# Fitting a minibinder to a putative pre-16S rRNA nuclease

How does a small helical protein grip a surface where greasy and polar groups lie side by side? Covering carbon can pay, but a polar group stripped of water needs a new partner. Our target, a putative pre-16S rRNA nuclease from Gammaproteobacteria, poses this problem across strands, loops and part of a helix.

Target sequence: MKTNLIMGFDFGTKKIGVAIGQMVTATATPLSIIRVEKGVPNWCMLEKLISQWKPERLVVGLPLNMDDSHSNMSRRALKFSSELENRFGIAVSNVDERLSTFEARQLYKNGRTESSQEELDDKVAALILESWLRDRI

Starting binder, 63 residues: PDPEVVEAYRIALKYAMRQGNPEFVQFLIAAAQEGRYADEAREMVRTKSDAEIIEFFKRKARQ

A model of the two together, with the target as the first chain:
């Protein structure tokens, strides 16, 4: 069944940001930050989120190098994308996250009481997902 | 799509997604795709707070 829900991911080796969004208004909301222990994402928590929301598609950001080449991190993000598809049977799209990460830093700078330890991973995931949603229009 | 109608649904969808309420999210998606409540949505965006818009759609979801 088509749910029109899309789940977005900001992949990292220590934390993964998760967001949920939808095609109707092309907006996304931060959802959760998932821990990665010894290179292993918390698959139990990811399964719970996916079961709750039943997204029809997953979107994973690719942290490319500035020269458009793949980094070690972007290769790990591709591996995570493959694991998502294998485990959940849901189609995965990859998206260049460099502009969305820049936007998150600008919003954080402009509108926040500064905290050097505030986690932004799920907010970055939401911006990655919103970028993907709007490019499809 | 009418930007004021889209804005009303955006307000409600952001609320529903933050609350973790998939049933309410699916109601809103279906209502928006079917064009339901367009006149009400358009007026509410002009005259009502975000909270009032959200409450309108919550009431409609219960009907």
């Amino acid at each position: 069944m088509k749910t029109n829900l899309i789940m977005g991911f900001d992949f990292g080796t220590k934390k993964i940001g998760v967001a949920i969004g939808q095609m109707v208004t092309a907006t996304a909301t931060p959802l959760s930050i998932i821990r990665v222990e010894k290179g292993v994402p918390n698959w139990c928590m990811l399964e719970k989120l996916i079961s709750q929301w039943k997204p029809e598609r997953l979107v994973v950001g690719l942290p490319l190098n500035m020269d458009d080449s793949h980094s070690n991190m972007s290769r790990r993000a591709l591996k995570f994308s493959s694991e998502l598809e294998n485990r959940f049977g849901i189609a995965v799209s990859n998206v260049d996250e460099r502009l969305s990460t820049f936007e998150a830093r600008q919003l954080y700078k402009n509108g926040r009481t500064e905290s050097s330890q505030e986690e932004l991973d799920d907010k970055v995931a939401a911006l990655i997902l919103e970028s993907w949603l709007r490019d499809r229009i | 799509p009418d930007p004021e109608v889209v804005e009303a649904y955006r307000i409600a969808l952001k609320y529903a997604m933050r609350q973790g309420n998939p049933e309410f999210v699916q109601f809103l998606i279906a209502a928006a795709q079917e064009g339901r409540y367009a006149d009400e949505a358009r007026e509410m965006v002009r005259t009502k707070s975000d909270a009032e818009i959200i409450e309108f759609f919550k009431r409609k979801a219960r009907q």

All structures and rankings here are computed, and none has been checked by experiment. Each round edits the binder and compares the result with the working design, the best so far.

## 1. Leu13Thr

What does Leu13Thr, a smaller, more polar residue in the first helix, do? It ranks lower, and the starting design stays. Both side chains rest against target Gln22, but binder Met17 shifts from Gln22 toward target Thr27 and Ala28, and binder Val6 leaves target Thr25. Threonine probably covers less surface and suits a helix less well.

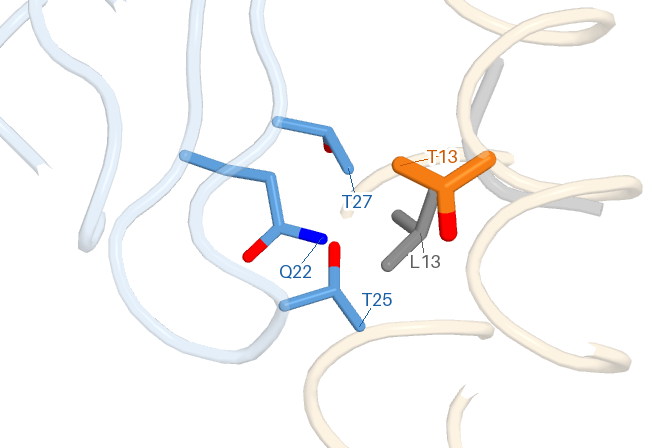
Leu13Thr near target Gln22, Thr25 and Thr27, with the old side chain gray, the new one orange and target residues blue. In every panel, a dashed line is a polar contact in that particular model; the text follows the consensus of the predictions, so the two can differ.

## 2. Pro22Lys

How does Pro22Lys fare in the second helix? It ranks far lower and is dropped. Proline lies against target Gln52 and Trp53, whereas the lysine variant cannot be placed reliably. A compact, rigid ring may suit the flat tryptophan better than a flexible, charged chain does.

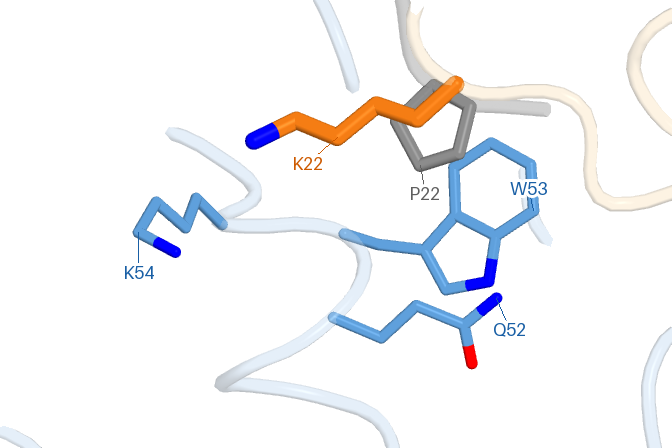
Pro22Lys with target Gln52, Trp53 and Lys54.

## 3. Ala32Ile

And Ala32Ile, farther along that helix? The ranking holds about level, so alanine stays. Isoleucine packs against target Val24, which alanine only grazes. Meanwhile binder Ile29 loses Val24 and Met17 loses target Trp53, so the gain may simply be offset.

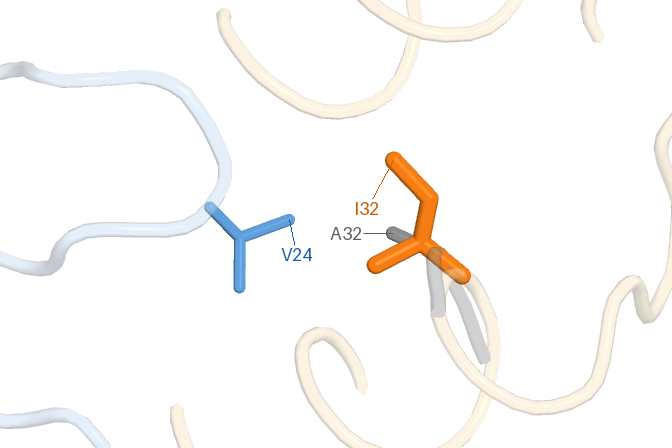
Ala32Ile beside target Val24.

## 4. Met17Tyr and Val25Leu

What if both helices gain bulk, through Met17Tyr and Val25Leu? The pair ranks far lower and is discarded. Methionine sits against target Ile20, Gly21, Gln22 and Trp53, and valine also touches Trp53. The variant has no dependable pose. Crowding or a buried hydroxyl could be responsible, but we cannot separate the edits.

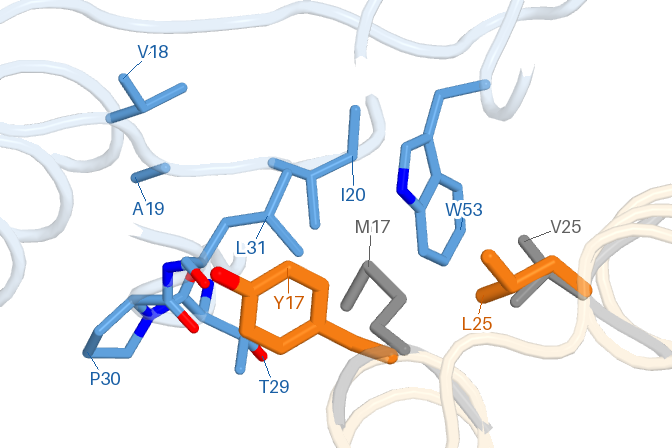
Met17Tyr and Val25Leu overlaid on the working design's pose, near target Ile20, Thr29, Leu31 and Trp53.

## 5. Met17Phe

What about Met17Phe alone? This ranks higher and becomes the working design. The ring keeps target Ile20 and Trp53, gives up Gly21 and Gln22, and reaches Leu5 and Thr29. A rigid, nonpolar side chain plausibly fits this largely greasy patch between strands and helix. Nearby, binder Arg10 gains a salt bridge to target Glu130, and binder Lys14 replaces Arg18 against Thr29.

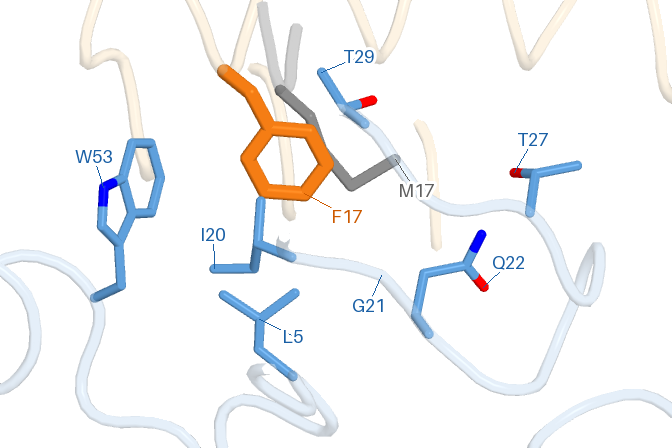
Met17Phe among target Leu5, Ile20, Gln22, Thr29 and Trp53.

## 6. Phe17Pro

What happens with a very different ring, Phe17Pro? It ranks about the same, and phenylalanine is retained. Proline loses target Leu5 but still meets Ile20, Thr29 and Trp53, while binder Lys14 gains a backbone hydrogen bond with Thr29. Proline usually disturbs helices, so be cautious, but the result suggests that this position needs nonpolar contact more than aromaticity.

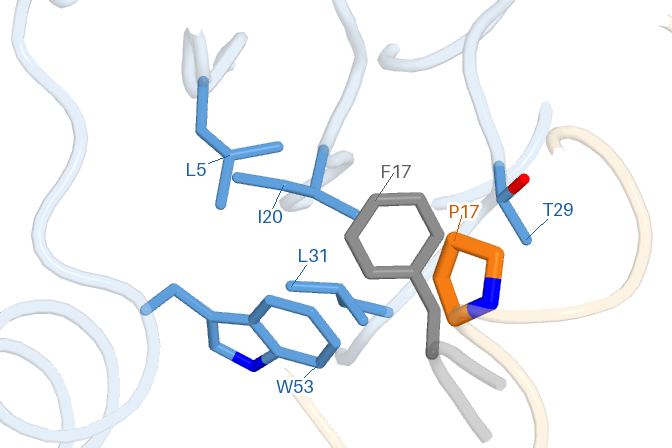
Phe17Pro with target Leu5, Ile20, Thr29 and Trp53.

## 7. Gln26Ile

How does the second helix take Gln26Ile? The design ranks far lower, so glutamine stays. Its amide hydrogen-bonds to the backbone of target Thr3, while isoleucine can only lean against that residue. The likely cost is a loop backbone group left without its partner.

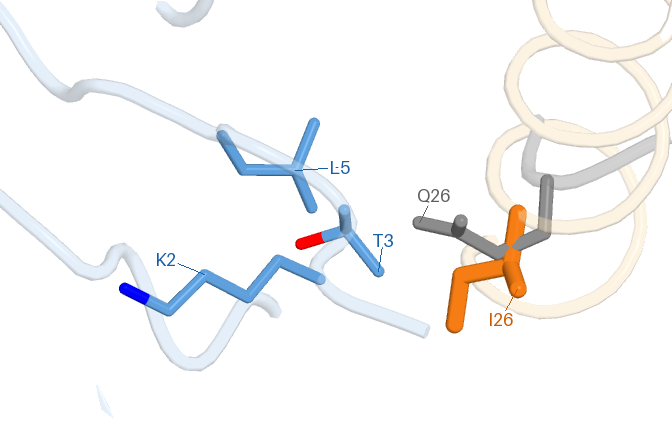
Gln26Ile near target Lys2, Thr3 and Leu5.

## 8. Arg10Gln and Gln26Phe

Where do Arg10Gln and Gln26Phe, one in each helix, leave us? Lower in the ranking, and neither is kept. Binder Gln10 trades the salt bridge with target Glu130 for hydrogen bonds to Thr27, Thr29 and the Ala28 backbone. Binder Phe26 covers target Thr3 and Leu5 but cannot make the backbone hydrogen bond. That loss echoes round 7, although either edit could contribute.

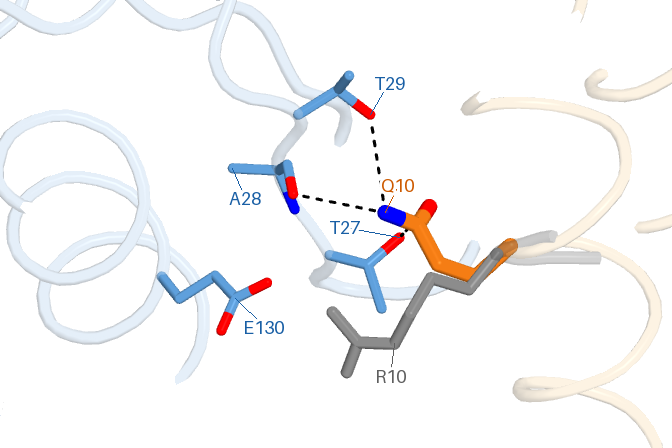
Arg10Gln with target Thr27, Ala28, Thr29 and Glu130.

## 9. Val6His

Does Val6His, early in the first helix, matter? The ranking hardly moves, and it is not adopted. Valine only brushes target Thr25 and Thr27, whereas histidine packs against Thr25 and hydrogen-bonds to its backbone. The Arg10 salt bridge disappears, among other shifts. A new bond at the rim may gain little over the water it replaces.

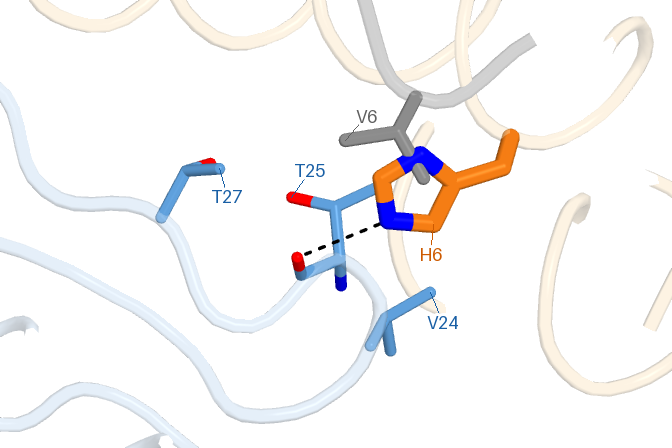
Val6His near target Val24, Thr25 and Thr27.

## 10. Phe17His and Pro22Ile

What follows from combining Phe17His with Pro22Ile? The variant ranks far lower and is set aside. Both original residues touch target Trp53, and the model finds no convincing placement for their replacements. A polar ring in a greasy patch or the loss of proline's rigidity could explain it.

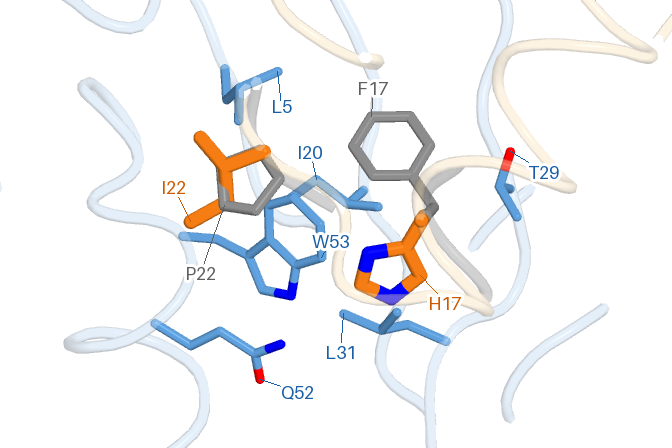
Phe17His and Pro22Ile overlaid on the working design's pose, near target Leu5, Ile20, Gln52 and Trp53.

## 11. Gly20Leu

What does Gly20Leu do in the loop between the helices? It ranks far lower, and glycine remains. Leucine reaches target Trp53, which glycine scarcely touches, but binder Val25 loses its own contact there. Glycine allows backbone angles that other residues resist, so leucine may strain the turn as well as displace a neighbor.

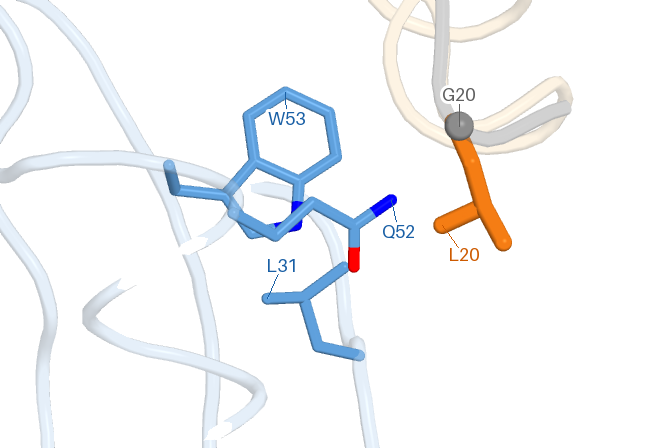
Gly20Leu with target Leu31, Gln52 and Trp53.

## 12. Tyr9Gln

And Tyr9Gln, in the first helix? This one ranks lower and is not kept. Tyrosine only skims target Thr25, and glutamine likewise skims Val24 and Thr25, so direct contacts do not explain the drop. Perhaps the ring supports the binder's own fold.

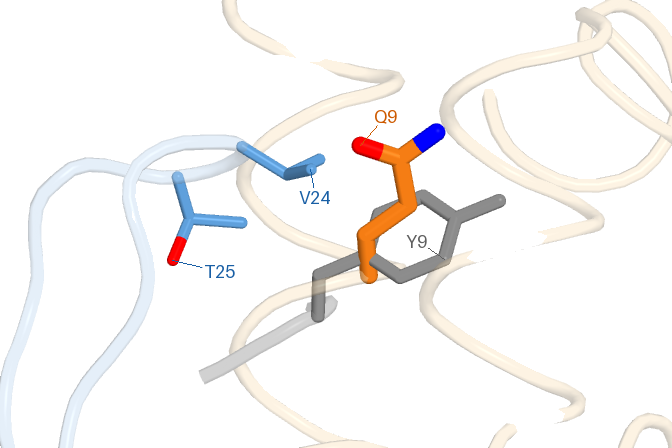
Tyr9Gln near target Val24 and Thr25.

## 13. Lys14Arg and Phe17Asn

How do Lys14Arg and Phe17Asn fare together? They rank far lower, leaving the working design unchanged. Lysine lies on target Thr29 and phenylalanine spans the patch around Ile20, but the variant's position is too uncertain to read contacts. Polar asparagine is the natural suspect, though arginine is never tested alone.

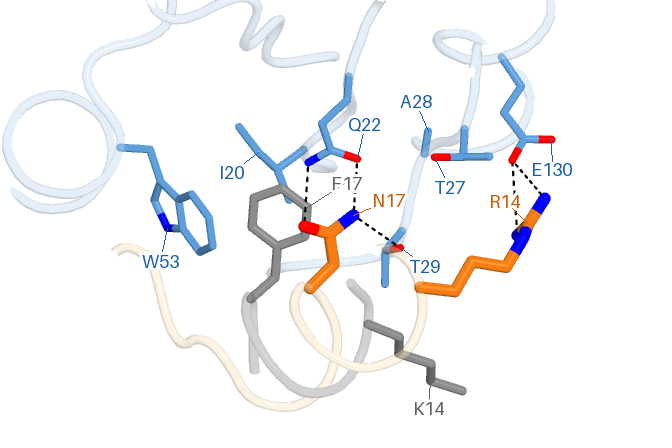
Lys14Arg and Phe17Asn with target Ile20, Gln22, Thr29 and Trp53.

## 14. Ala32Phe

What does an aromatic ring bring in Ala32Phe? The variant ranks lower, so alanine stays again. Phenylalanine packs onto target Val24 and Thr25, both barely within alanine's reach, while binder Arg10 and Lys14 lose their contacts with target Glu130 and Thr29. Since isoleucine was neutral, this edge may tolerate moderate bulk while a large ring shifts the fit.

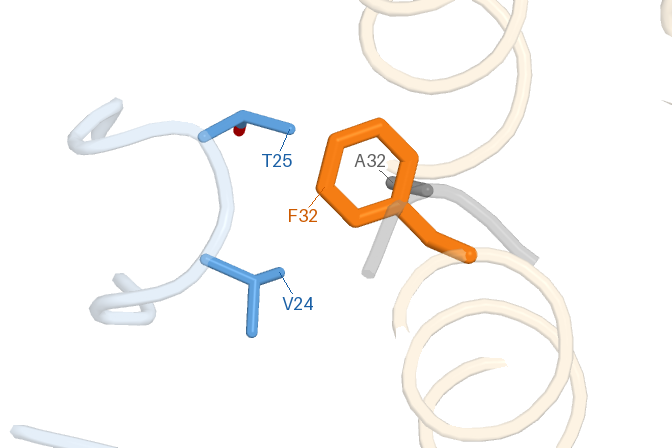
Ala32Phe beside target Val24 and Thr25.

## 15. Phe17Leu and Pro22Lys

What about Phe17Leu paired with Pro22Lys? This ranks far lower and is discarded. Both edits replace residues that contact target Trp53, and no trustworthy pose emerges. Pro22Lys alone caused a similar fall in round 2, so we learn little about leucine at position 17.

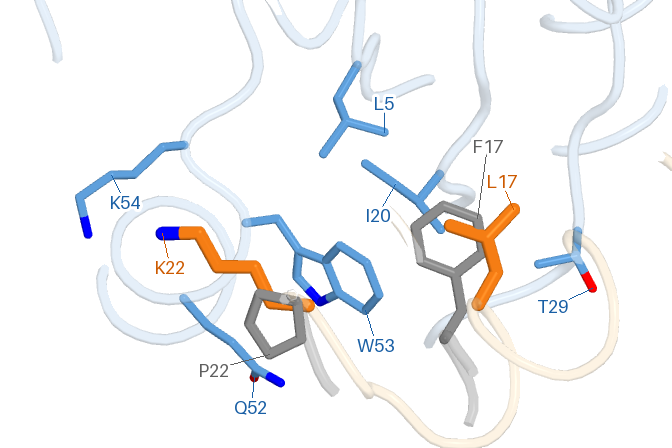
Phe17Leu and Pro22Lys with target Leu5, Ile20, Gln52 and Trp53.

## 16. Val6Leu and Lys14His

How does the first helix respond to Val6Leu and Lys14His? The pair ranks higher, and both edits enter the working design. Leucine, like valine, hardly reaches the target. Histidine keeps lysine's packing against target Thr29 and adds a hydrogen bond. Binder Leu13 and Phe17 regain target Gln22, and Arg18 returns to Thr29, although the Arg10 salt bridge goes. Histidine's pairing with threonine is an appealing explanation, but neither edit is isolated.

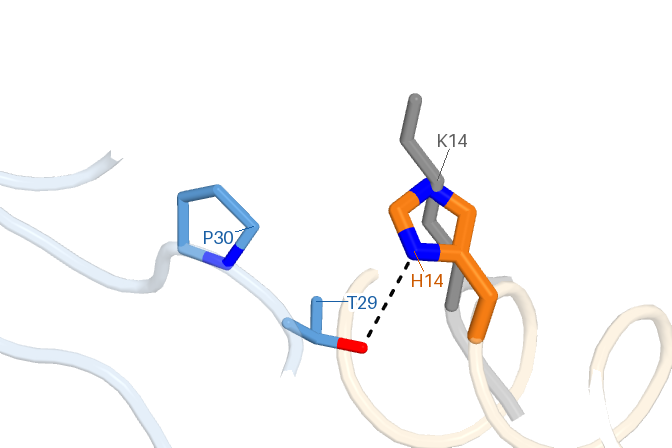
Lys14His with target Thr29 and Pro30.

## 17. Gln26Leu

Where does Gln26Leu place this design? It ranks lower, and glutamine is kept. Leucine preserves packing against target Thr3 but gives up the hydrogen bond to its backbone. Every nonpolar replacement tried here loses that bond, which suggests that packing cannot substitute for it.

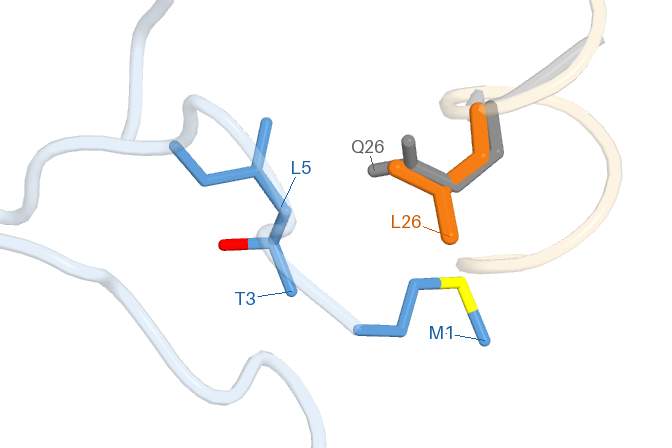
Gln26Leu near target Met1, Thr3 and Leu5.

## What this target wants

The best design comes from round 16 and carries Val6Leu, Lys14His and Met17Phe. It ranks far higher than the start, and its interface is predicted with confidence.

Final binder: PDPEVLEAYRIALHYAFRQGNPEFVQFLIAAAQEGRYADEAREMVRTKSDAEIIEFFKRKARQ

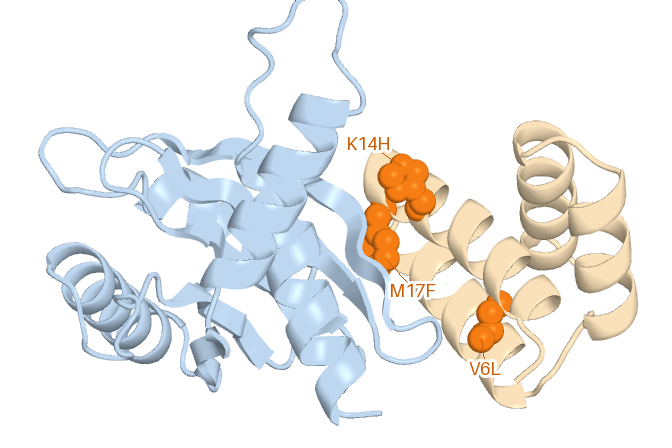
The final complex, with the target pale blue, the binder pale orange and side chains that differ from the start as orange spheres.

The predictions favor a nonpolar center. Binder Phe17 spans target Leu5, Ile20, Gln22, Thr29 and Trp53, with proline ranking similarly in its place. Binder Pro22 and Val25 also cover Trp53, while Leu13 and Ile29 flank Gln22. The loop favors Gly20, whose backbone hydrogen-bonds to target Gln52.

Around that center, the predictions favor well-placed polar partners: binder Gln26 for the backbone of target Thr3 and, less certainly, His14 for Thr29. Binder Arg18 reaches the backbone of target Pro30, whereas the salt bridge from Arg10 to target Glu130 appears dispensable.

They discourage lysine at binder position 22, leucine at 20, nonpolar residues at 26, threonine at 13, glutamine at 9 and a large ring at 32. Polar residues at 17 also look risky, though they appear only in paired edits. Extra contact with target Val24 and Thr25 brings no predicted gain by itself.